# Single changes to a minibinder against a bacterial nucleotidyltransferase domain

The target is a nucleotidyltransferase domain-containing protein from bacteria.

Target sequence: MKRIEDIDTGLKPQVIAAIRGVLLEYPEIESAILYGSRATGQWRRASDIDLTLTGKSLTYARLCEIDYELDELLLPWKIDLSILHQIKNPELVRRIEIDGVLLYEAHTKDETVTPSVSGNTS

Starting minibinder: SEESESEEEAERKAKIAELYRRLEELLEEYGAPDALEFIYEEDMDDIEFLEQALKRYREIFERRAAARR

A model of the two together, with the target as the first chain:
């Protein structure tokens, strides 16, 4: 999947950083995928930000909280937020798979020395 | 003709300035003047974008006020 840095989305770096800053607060989010016109380079200044989240633990209630926090950023664009596994429209899922651009990817920061330890536990 | 063209450009510039003034006033009223930074970095002569931004901020602030009740 392409990365946000490789695509002209029409979004300035501080906008991307602001969105990532919200997403970082939710460990249930494994990744966030930008799609639609901004992912294909066919955006206009007024284009929405179409964003879908991945993560087994994401719920609709959590999605609503994330959406509220993204509204707190007061960006001038609408953010259309969804959970990829809950999208029922197969054409949309296919379009996301083809055109999607990775905006955010969490990694479990096993920053240090707990490599050995619990292999098969939390 | 030529005066027409110059008057259209003046009207366009005036509309853009008015939209920025409205945006500044709205964002300051709701304690969020910093959000203008997102707008200043976009195409400053895009009237469609400025009108949409004004409408979106008004909707956000109205919905947040209603949600708190």
């Amino acid at each position: 999947m392409k990365r946000i840095e490789d695509i002209d989305t029409g979004l300035k770096p501080q906008v991307i950083a602001a969105i990532r800053g919200v997403l970082l607060e939710y460990p249930e989010i494994e990744s966030a995928i930008l799609y639609g016109s901004r992912a294909t380079g066919q955006w206009r200044r007024a284009s929405d930000i179409d964003l879908t989240l991945t993560g087994k633990s994401l719920t609709y209630a959590r999605l609503c909280e994330i959406d509220y926090e993204l509204d707190e950023l007061l960006l001038p664009w609408k953010i259309d937020l969804s959970i990829l596994h809950q999208i029922k429209n197969p054409e949309l899922v296919r379009r996301i798979e083809i055109d999607g651009v990775l905006l955010y990817e969490a990694h479990t920061k096993d920053e240090t020395v707990t490599p050995s330890v619990s292999g098969n536990t939390s | 003709s030529e005066e027409s063209e110059s008057e259209e450009e003046a009207e366009r510039k005036a509309k853009i300035a008015e939209l920025y003034r409205r945006l500044e006033e709205l964002l300051e009223e709701y304690g969020a003047p910093d959000a203008l930074e997102f707008i200043y970095e976009e195409d400053m002569d895009d009237i469609e974008f400025l009108e949409q931004a004004l409408k979106r901020y008004r909707e956000i602030f109205e919905r947040r006020a209603a949600a708190r009740r």

All structures and binding effects described here come from computation, and none has been measured.

## Helices 3 and 4 of the binder

The first candidate carries R56Y. In the starting design, binder Arg56 on helix 4 forms a salt bridge with target Asp71, rests against Pro76, Trp77 and Lys78, and hydrogen-bonds to the Trp77 backbone. The predicted effect on binding is neutral, so the starting design remains the template, the best design so far and the one that receives the next change. Tyr56 hydrogen-bonds to Asp71 and still touches Trp77 and Lys78, which may make up for the lost salt bridge, backbone bond and Pro76 contact.

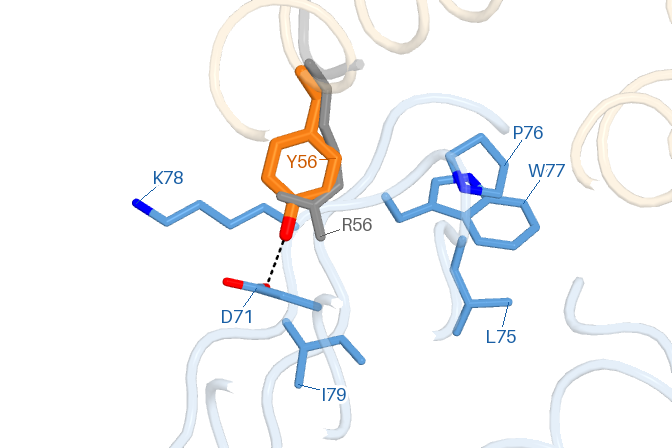
R56Y, with the old side chain in gray, the new one in orange, and target Asp71 and Leu75 through Ile79 in blue. Each close-up shows one of several predicted models, with close polar atoms joined by dashes; the text follows the consensus of the predictions, so the two can differ.

A67W places a large ring late in helix 4, where binder Ala67 has no lasting contact with the target. By the model's reckoning, this candidate is as good a binder as the template. Trp67 finds no stable partner either, so the position probably lies outside the binding surface.

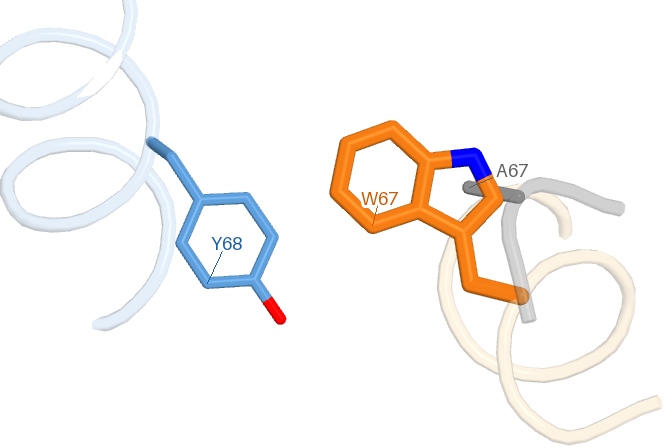
A67W, shown with target Tyr68.

D43E lengthens binder Asp43, a helix 3 residue that lies against target Arg45. The candidate is predicted to bind neither more strongly nor more weakly than the template. Glu43 keeps the negative charge but loses the contact, which suggests that this packing contributes little.

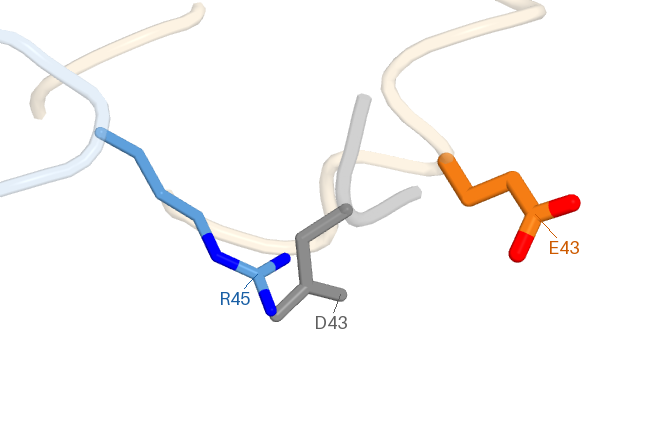
D43E, shown with target Arg45.

F49Y adds a hydroxyl to binder Phe49, whose ring reaches from helix 4 to target Arg45, Pro76 and Trp77. The computed effect on binding is neutral. Tyr49 keeps those neighbors and adds target Ala46, while binder Glu41 loses its hydrogen bond to target Gln14. The ring appears to do the same job with or without the hydroxyl.

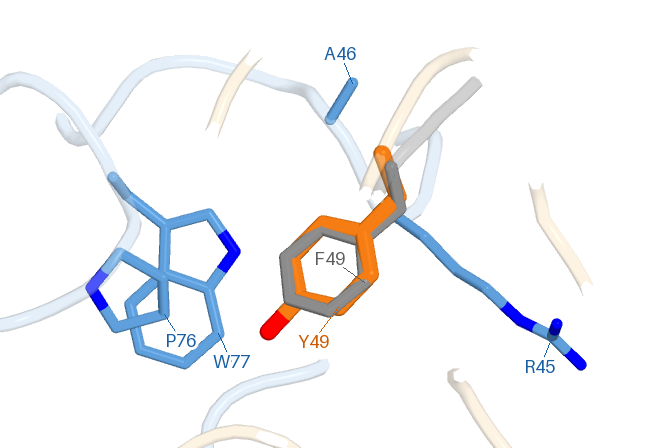
F49Y among target Arg45, Ala46, Pro76 and Trp77.

Y57R puts a flexible, charged side chain in place of binder Tyr57, which covers target Leu74, Leu75 and Pro76 and hydrogen-bonds to the Leu74 backbone. The model rates this candidate a weaker binder than the template, and it is dropped. Arg57 retains the hydrogen bond and the Pro76 contact but no longer packs against the leucines. Elsewhere, binder Tyr40 and Glu42 engage target Lys12, and binder Glu41 releases target Gln14. The likely cost is the loss of aromatic cover over a hydrophobic patch.

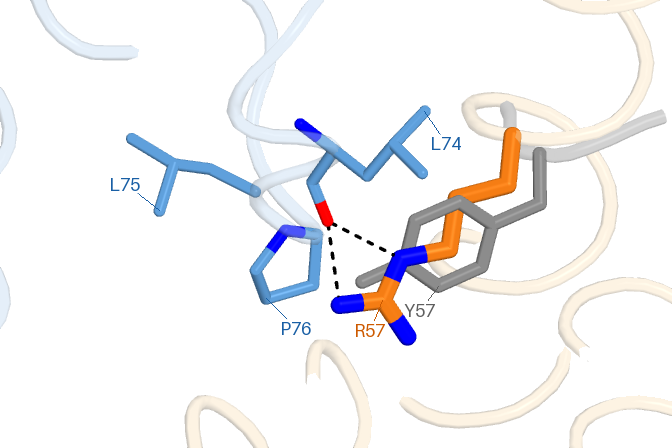
Y57R beside target Leu74, Leu75 and Pro76.

F49M returns to binder Phe49, exchanging the ring that meets target Arg45, Pro76 and Trp77 for a flexible nonpolar chain. Modelled binding is neither stronger nor weaker than the template's. Met49 touches the same residues plus Ala46, and binder Tyr40 picks up target Lys12 and Gln14 as the bond from binder Glu41 to Gln14 disappears. With tyrosine and methionine both tolerated, nonpolar bulk seems sufficient here.

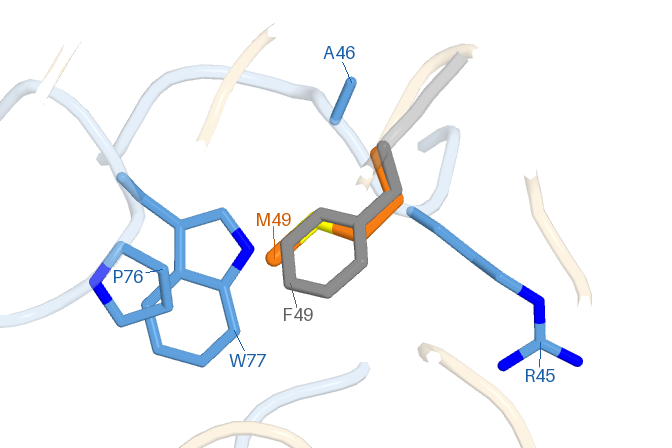
F49M among target Arg45, Ala46, Pro76 and Trp77.

R56H installs a compact ring at binder Arg56, which pairs with target Asp71, lies along Pro76 through Lys78 and bonds to the Trp77 backbone. The predicted effect on binding is favorable, and this candidate becomes the template. His56 gives up the salt bridge, keeps the packing, and hydrogen-bonds to the backbones of both Leu75 and Trp77. A short ring that can donate and accept hydrogen bonds may fit this loop better than arginine or tyrosine does, at least in the present design.

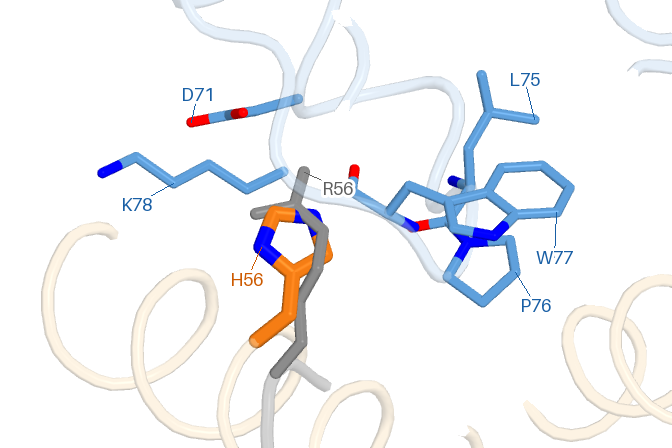
R56H with target Asp71 and Leu75 through Lys78.

A53L enlarges binder Ala53, whose methyl group sits against target Pro76. By the model's reckoning, the candidate is a far weaker binder than the template, so alanine stays. Leu53 still meets Pro76, but other contacts rearrange: target Leu74 trades binder Phe38 for Ala35, target Lys12 trades binder Glu41 for Tyr40, and Glu41 lets go of target Gln14. Leucine is probably too large for the space and shifts how the binder seats on the proline.

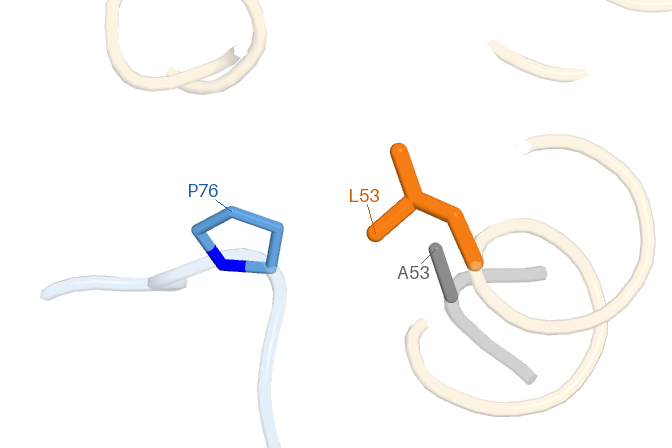
A53L beside target Pro76.

## Binder helix 2 and the adjoining loop

E37G removes the side chain of binder Glu37, which makes no consistent contact from its place on helix 2. The candidate is predicted to be the stronger binder and becomes the template, carrying R56H/E37G. Gly37 only grazes target Gln14. Binder Phe38 moves from target Leu74 onto Gln14, binder Tyr40 settles against target Lys12, and binder Glu41 leaves Lys12 and Gln14. Glycine may let this segment approach the target differently, though the contacts alone do not explain the gain.

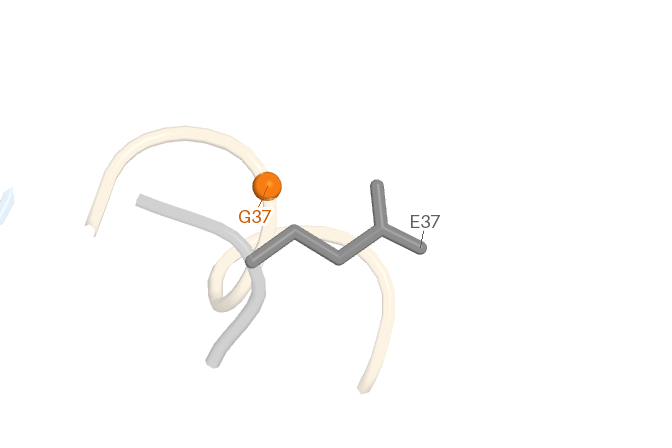
E37G, with no target residue near enough to draw.

I39M swaps a branched side chain for an unbranched one at binder Ile39, a loop residue touching target Pro76. The computed effect on binding is favorable, and the template is now R56H/E37G/I39M. Met39 stays on Pro76, and its backbone forms a hydrogen bond with target Lys12. Isoleucine branches close to the main chain and restricts it, so methionine plausibly frees the loop to make that bond while preserving the nonpolar contact.

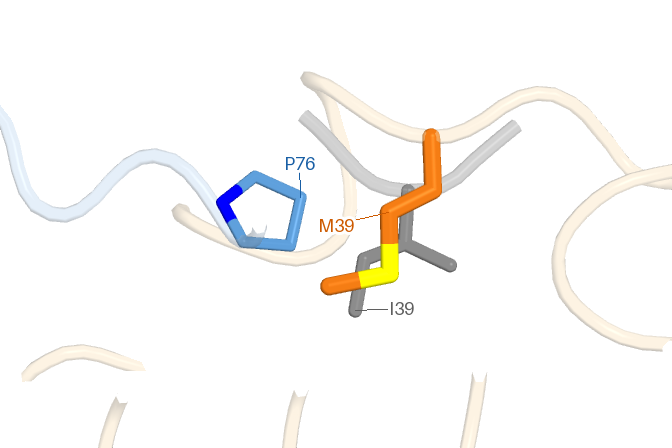
I39M beside target Pro76.

F38W widens the ring of binder Phe38, which ends helix 2 against target Gln14, Val15 and Leu75. The model finds this candidate about as good a binder as the template, and the change is not kept. Trp38 additionally reaches target Ala18 and Pro76 and hydrogen-bonds to the backbone at Leu73 and Leu74. The wider footprint brings no predicted benefit, perhaps because accommodating the larger ring has its own cost.

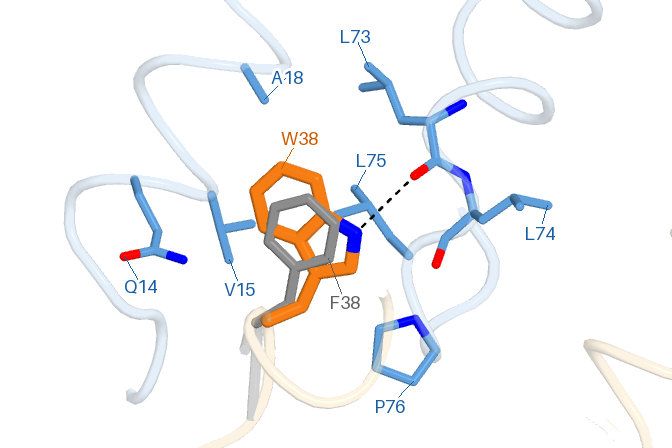
F38W with target Gln14, Val15, Ala18 and Leu73 through Pro76.

## The middle of binder helix 4

I60L moves the branch point of binder Ile60, which leans on target Leu74. Binding is expected to be neither stronger nor weaker, and the template stands. Leu60 keeps Leu74 and also touches target Asp71. The two similarly sized hydrophobic residues appear interchangeable here.

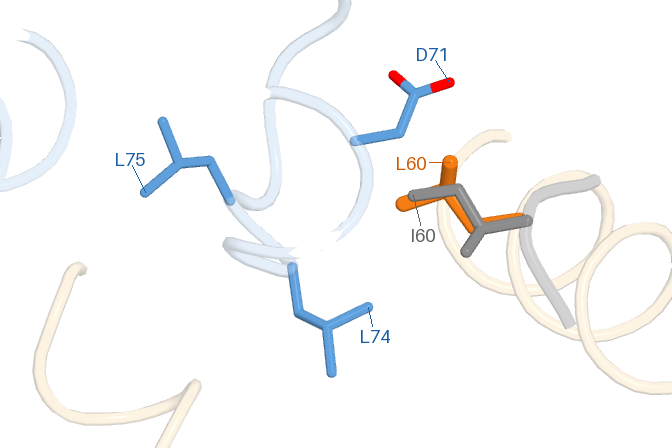
I60L with target Asp71, Leu74 and Leu75.

H56R restores the original residue in place of binder His56, which contacts target Pro76 through Lys78 and bonds to the Leu75 and Trp77 backbones. The predicted effect is neutral, so histidine stays. Arg56 now makes all of those contacts, including the Leu75 bond it lacked at the start, and regains the salt bridge to target Asp71. The earlier advantage of histidine therefore seems to depend on context: with E37G/I39M present, arginine may fit the loop equally well.

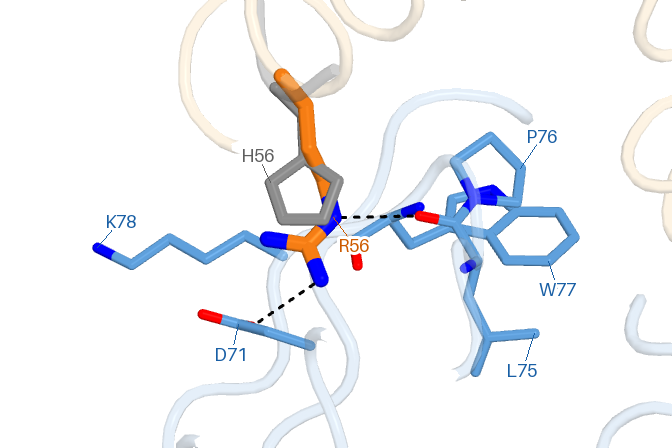
H56R with target Asp71 and Leu75 through Lys78.

## Binder loops and the flanks of the interface

Y40S shrinks binder Tyr40, a loop residue lying against target Leu11 and Lys12. By the model's reckoning, the candidate matches the template, which is retained. Ser40 merely brushes target Lys12 and Arg45, while binder Phe38 gains target Ala18 and binder Asp43 stops packing against Arg45. The tyrosine ring looks dispensable, or its loss is offset by these adjustments.

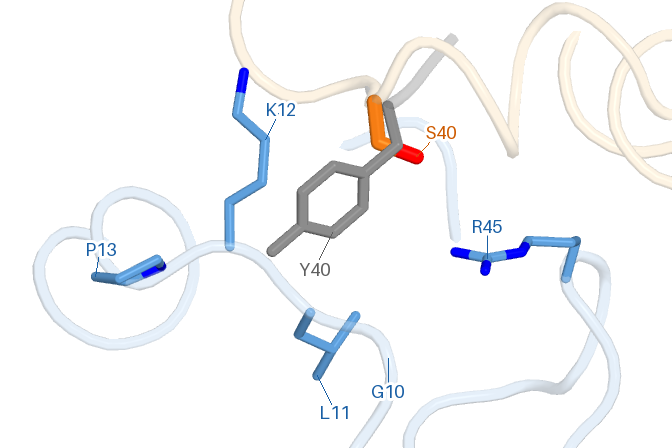
Y40S with target Gly10 through Pro13 and Arg45.

E2P introduces proline at binder Glu2, in the N-terminal loop, which has no regular contact with the target. The candidate is computed to be neither the stronger nor the weaker binder and is set aside. Pro2 also stays clear of the target, probably too far away for its stiffer backbone to matter.

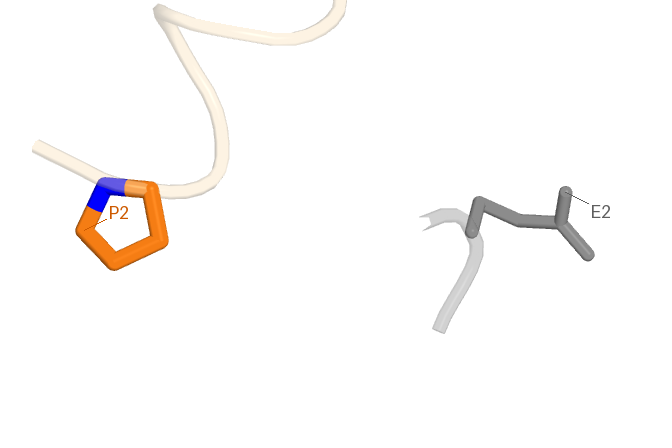
E2P, with the previous binder overlaid on the new pose and no target residue near enough to draw.

F38I puts a branched aliphatic side chain at binder Phe38, whose ring meets target Gln14, Val15 and Leu75. The predicted effect on binding is strongly detrimental, and phenylalanine stays. Ile38 touches Val15, Leu75 and Pro76 but loses Gln14, and the backbone hydrogen bond from binder Gly37 to Gln14 goes too. Since tryptophan is tolerated, the position likely needs a broad aromatic face to hold this end of the helix against Gln14.

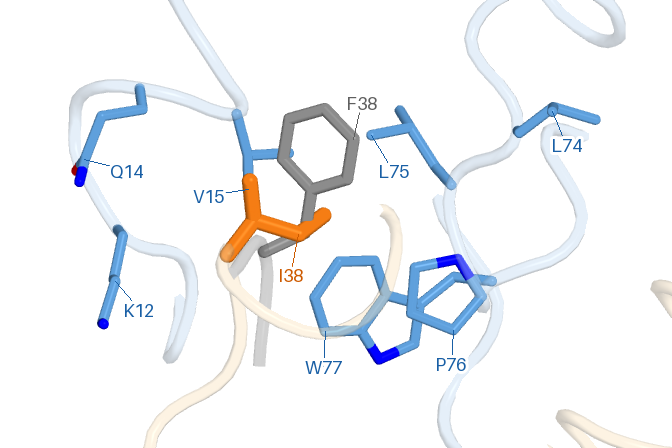
F38I with target Lys12, Gln14, Val15 and Leu74 through Trp77.

R63K exchanges one basic residue for another at binder Arg63 on helix 4, which forms a salt bridge with target Asp71. The model rates the candidate as good a binder as the template, and arginine is kept. Lys63 makes the same bridge, suggesting that either positive group serves.

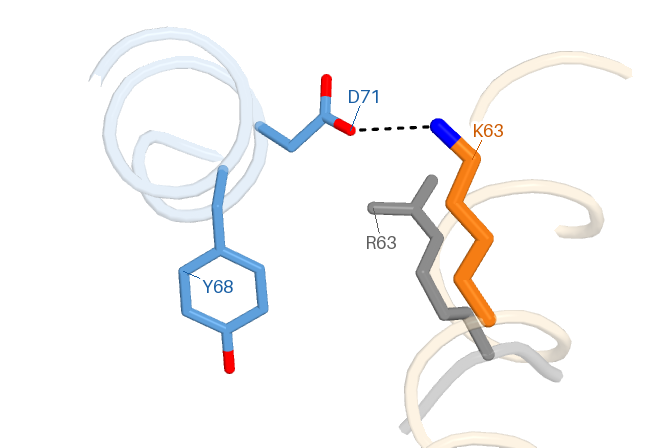
R63K with target Tyr68 and Asp71.

## The interface as a whole

The best design carries E37G/I39M/R56H. It is predicted to bind far better than the starting design, and its interface is modelled with confidence.

Final sequence: SEESESEEEAERKAKIAELYRRLEELLEEYGAPDALGFMYEEDMDDIEFLEQALKHYREIFERRAAARR

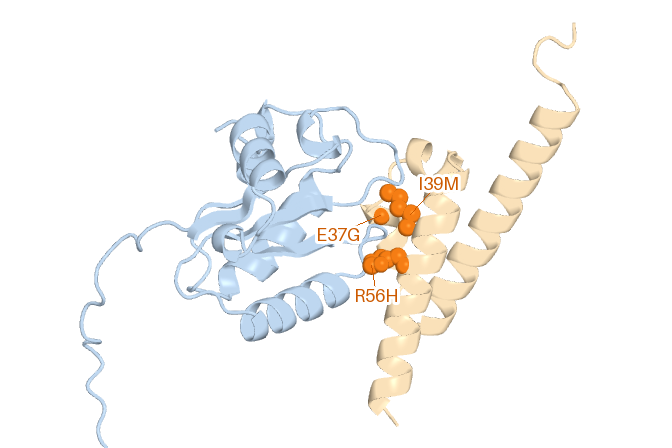
The final complex, with the target in pale blue, the binder in pale orange, and side chains that differ from the start as orange spheres.

The predictions favor a binder that surrounds the target loop from Leu74 to Trp77 with nonpolar side chains of suitable size. On the binder, that means an aromatic ring at position 38, spanning target Gln14, Val15 and Leu75; tyrosine at 57, covering the leucines; and a small alanine at 53, leaving room for Pro76. Position 49 accepts phenylalanine, tyrosine or methionine, and position 60 accepts isoleucine or leucine.

Around that core, the predictions favor hydrogen bonds involving the main chain. Binder Gly37 and Met39 present their backbones to target Lys12, with Gly37 also bonding to Gln14. Histidine at binder position 56 bonds to the target loop's backbone, as arginine does equally well in the final setting. Complementary charges line the rim, pairing binder Asp43, Glu48, Arg63 and Arg64 with target Arg45, Arg44, Asp71 and Glu72 respectively, although no candidate shows any of these bridges to be essential.

The changes to avoid, by these predictions, are leucine-sized bulk at binder position 53, isoleucine in place of the ring at 38, and arginine in place of the ring at 57. Added contacts alone, as with tryptophan at 38, are not a reliable route to stronger predicted binding.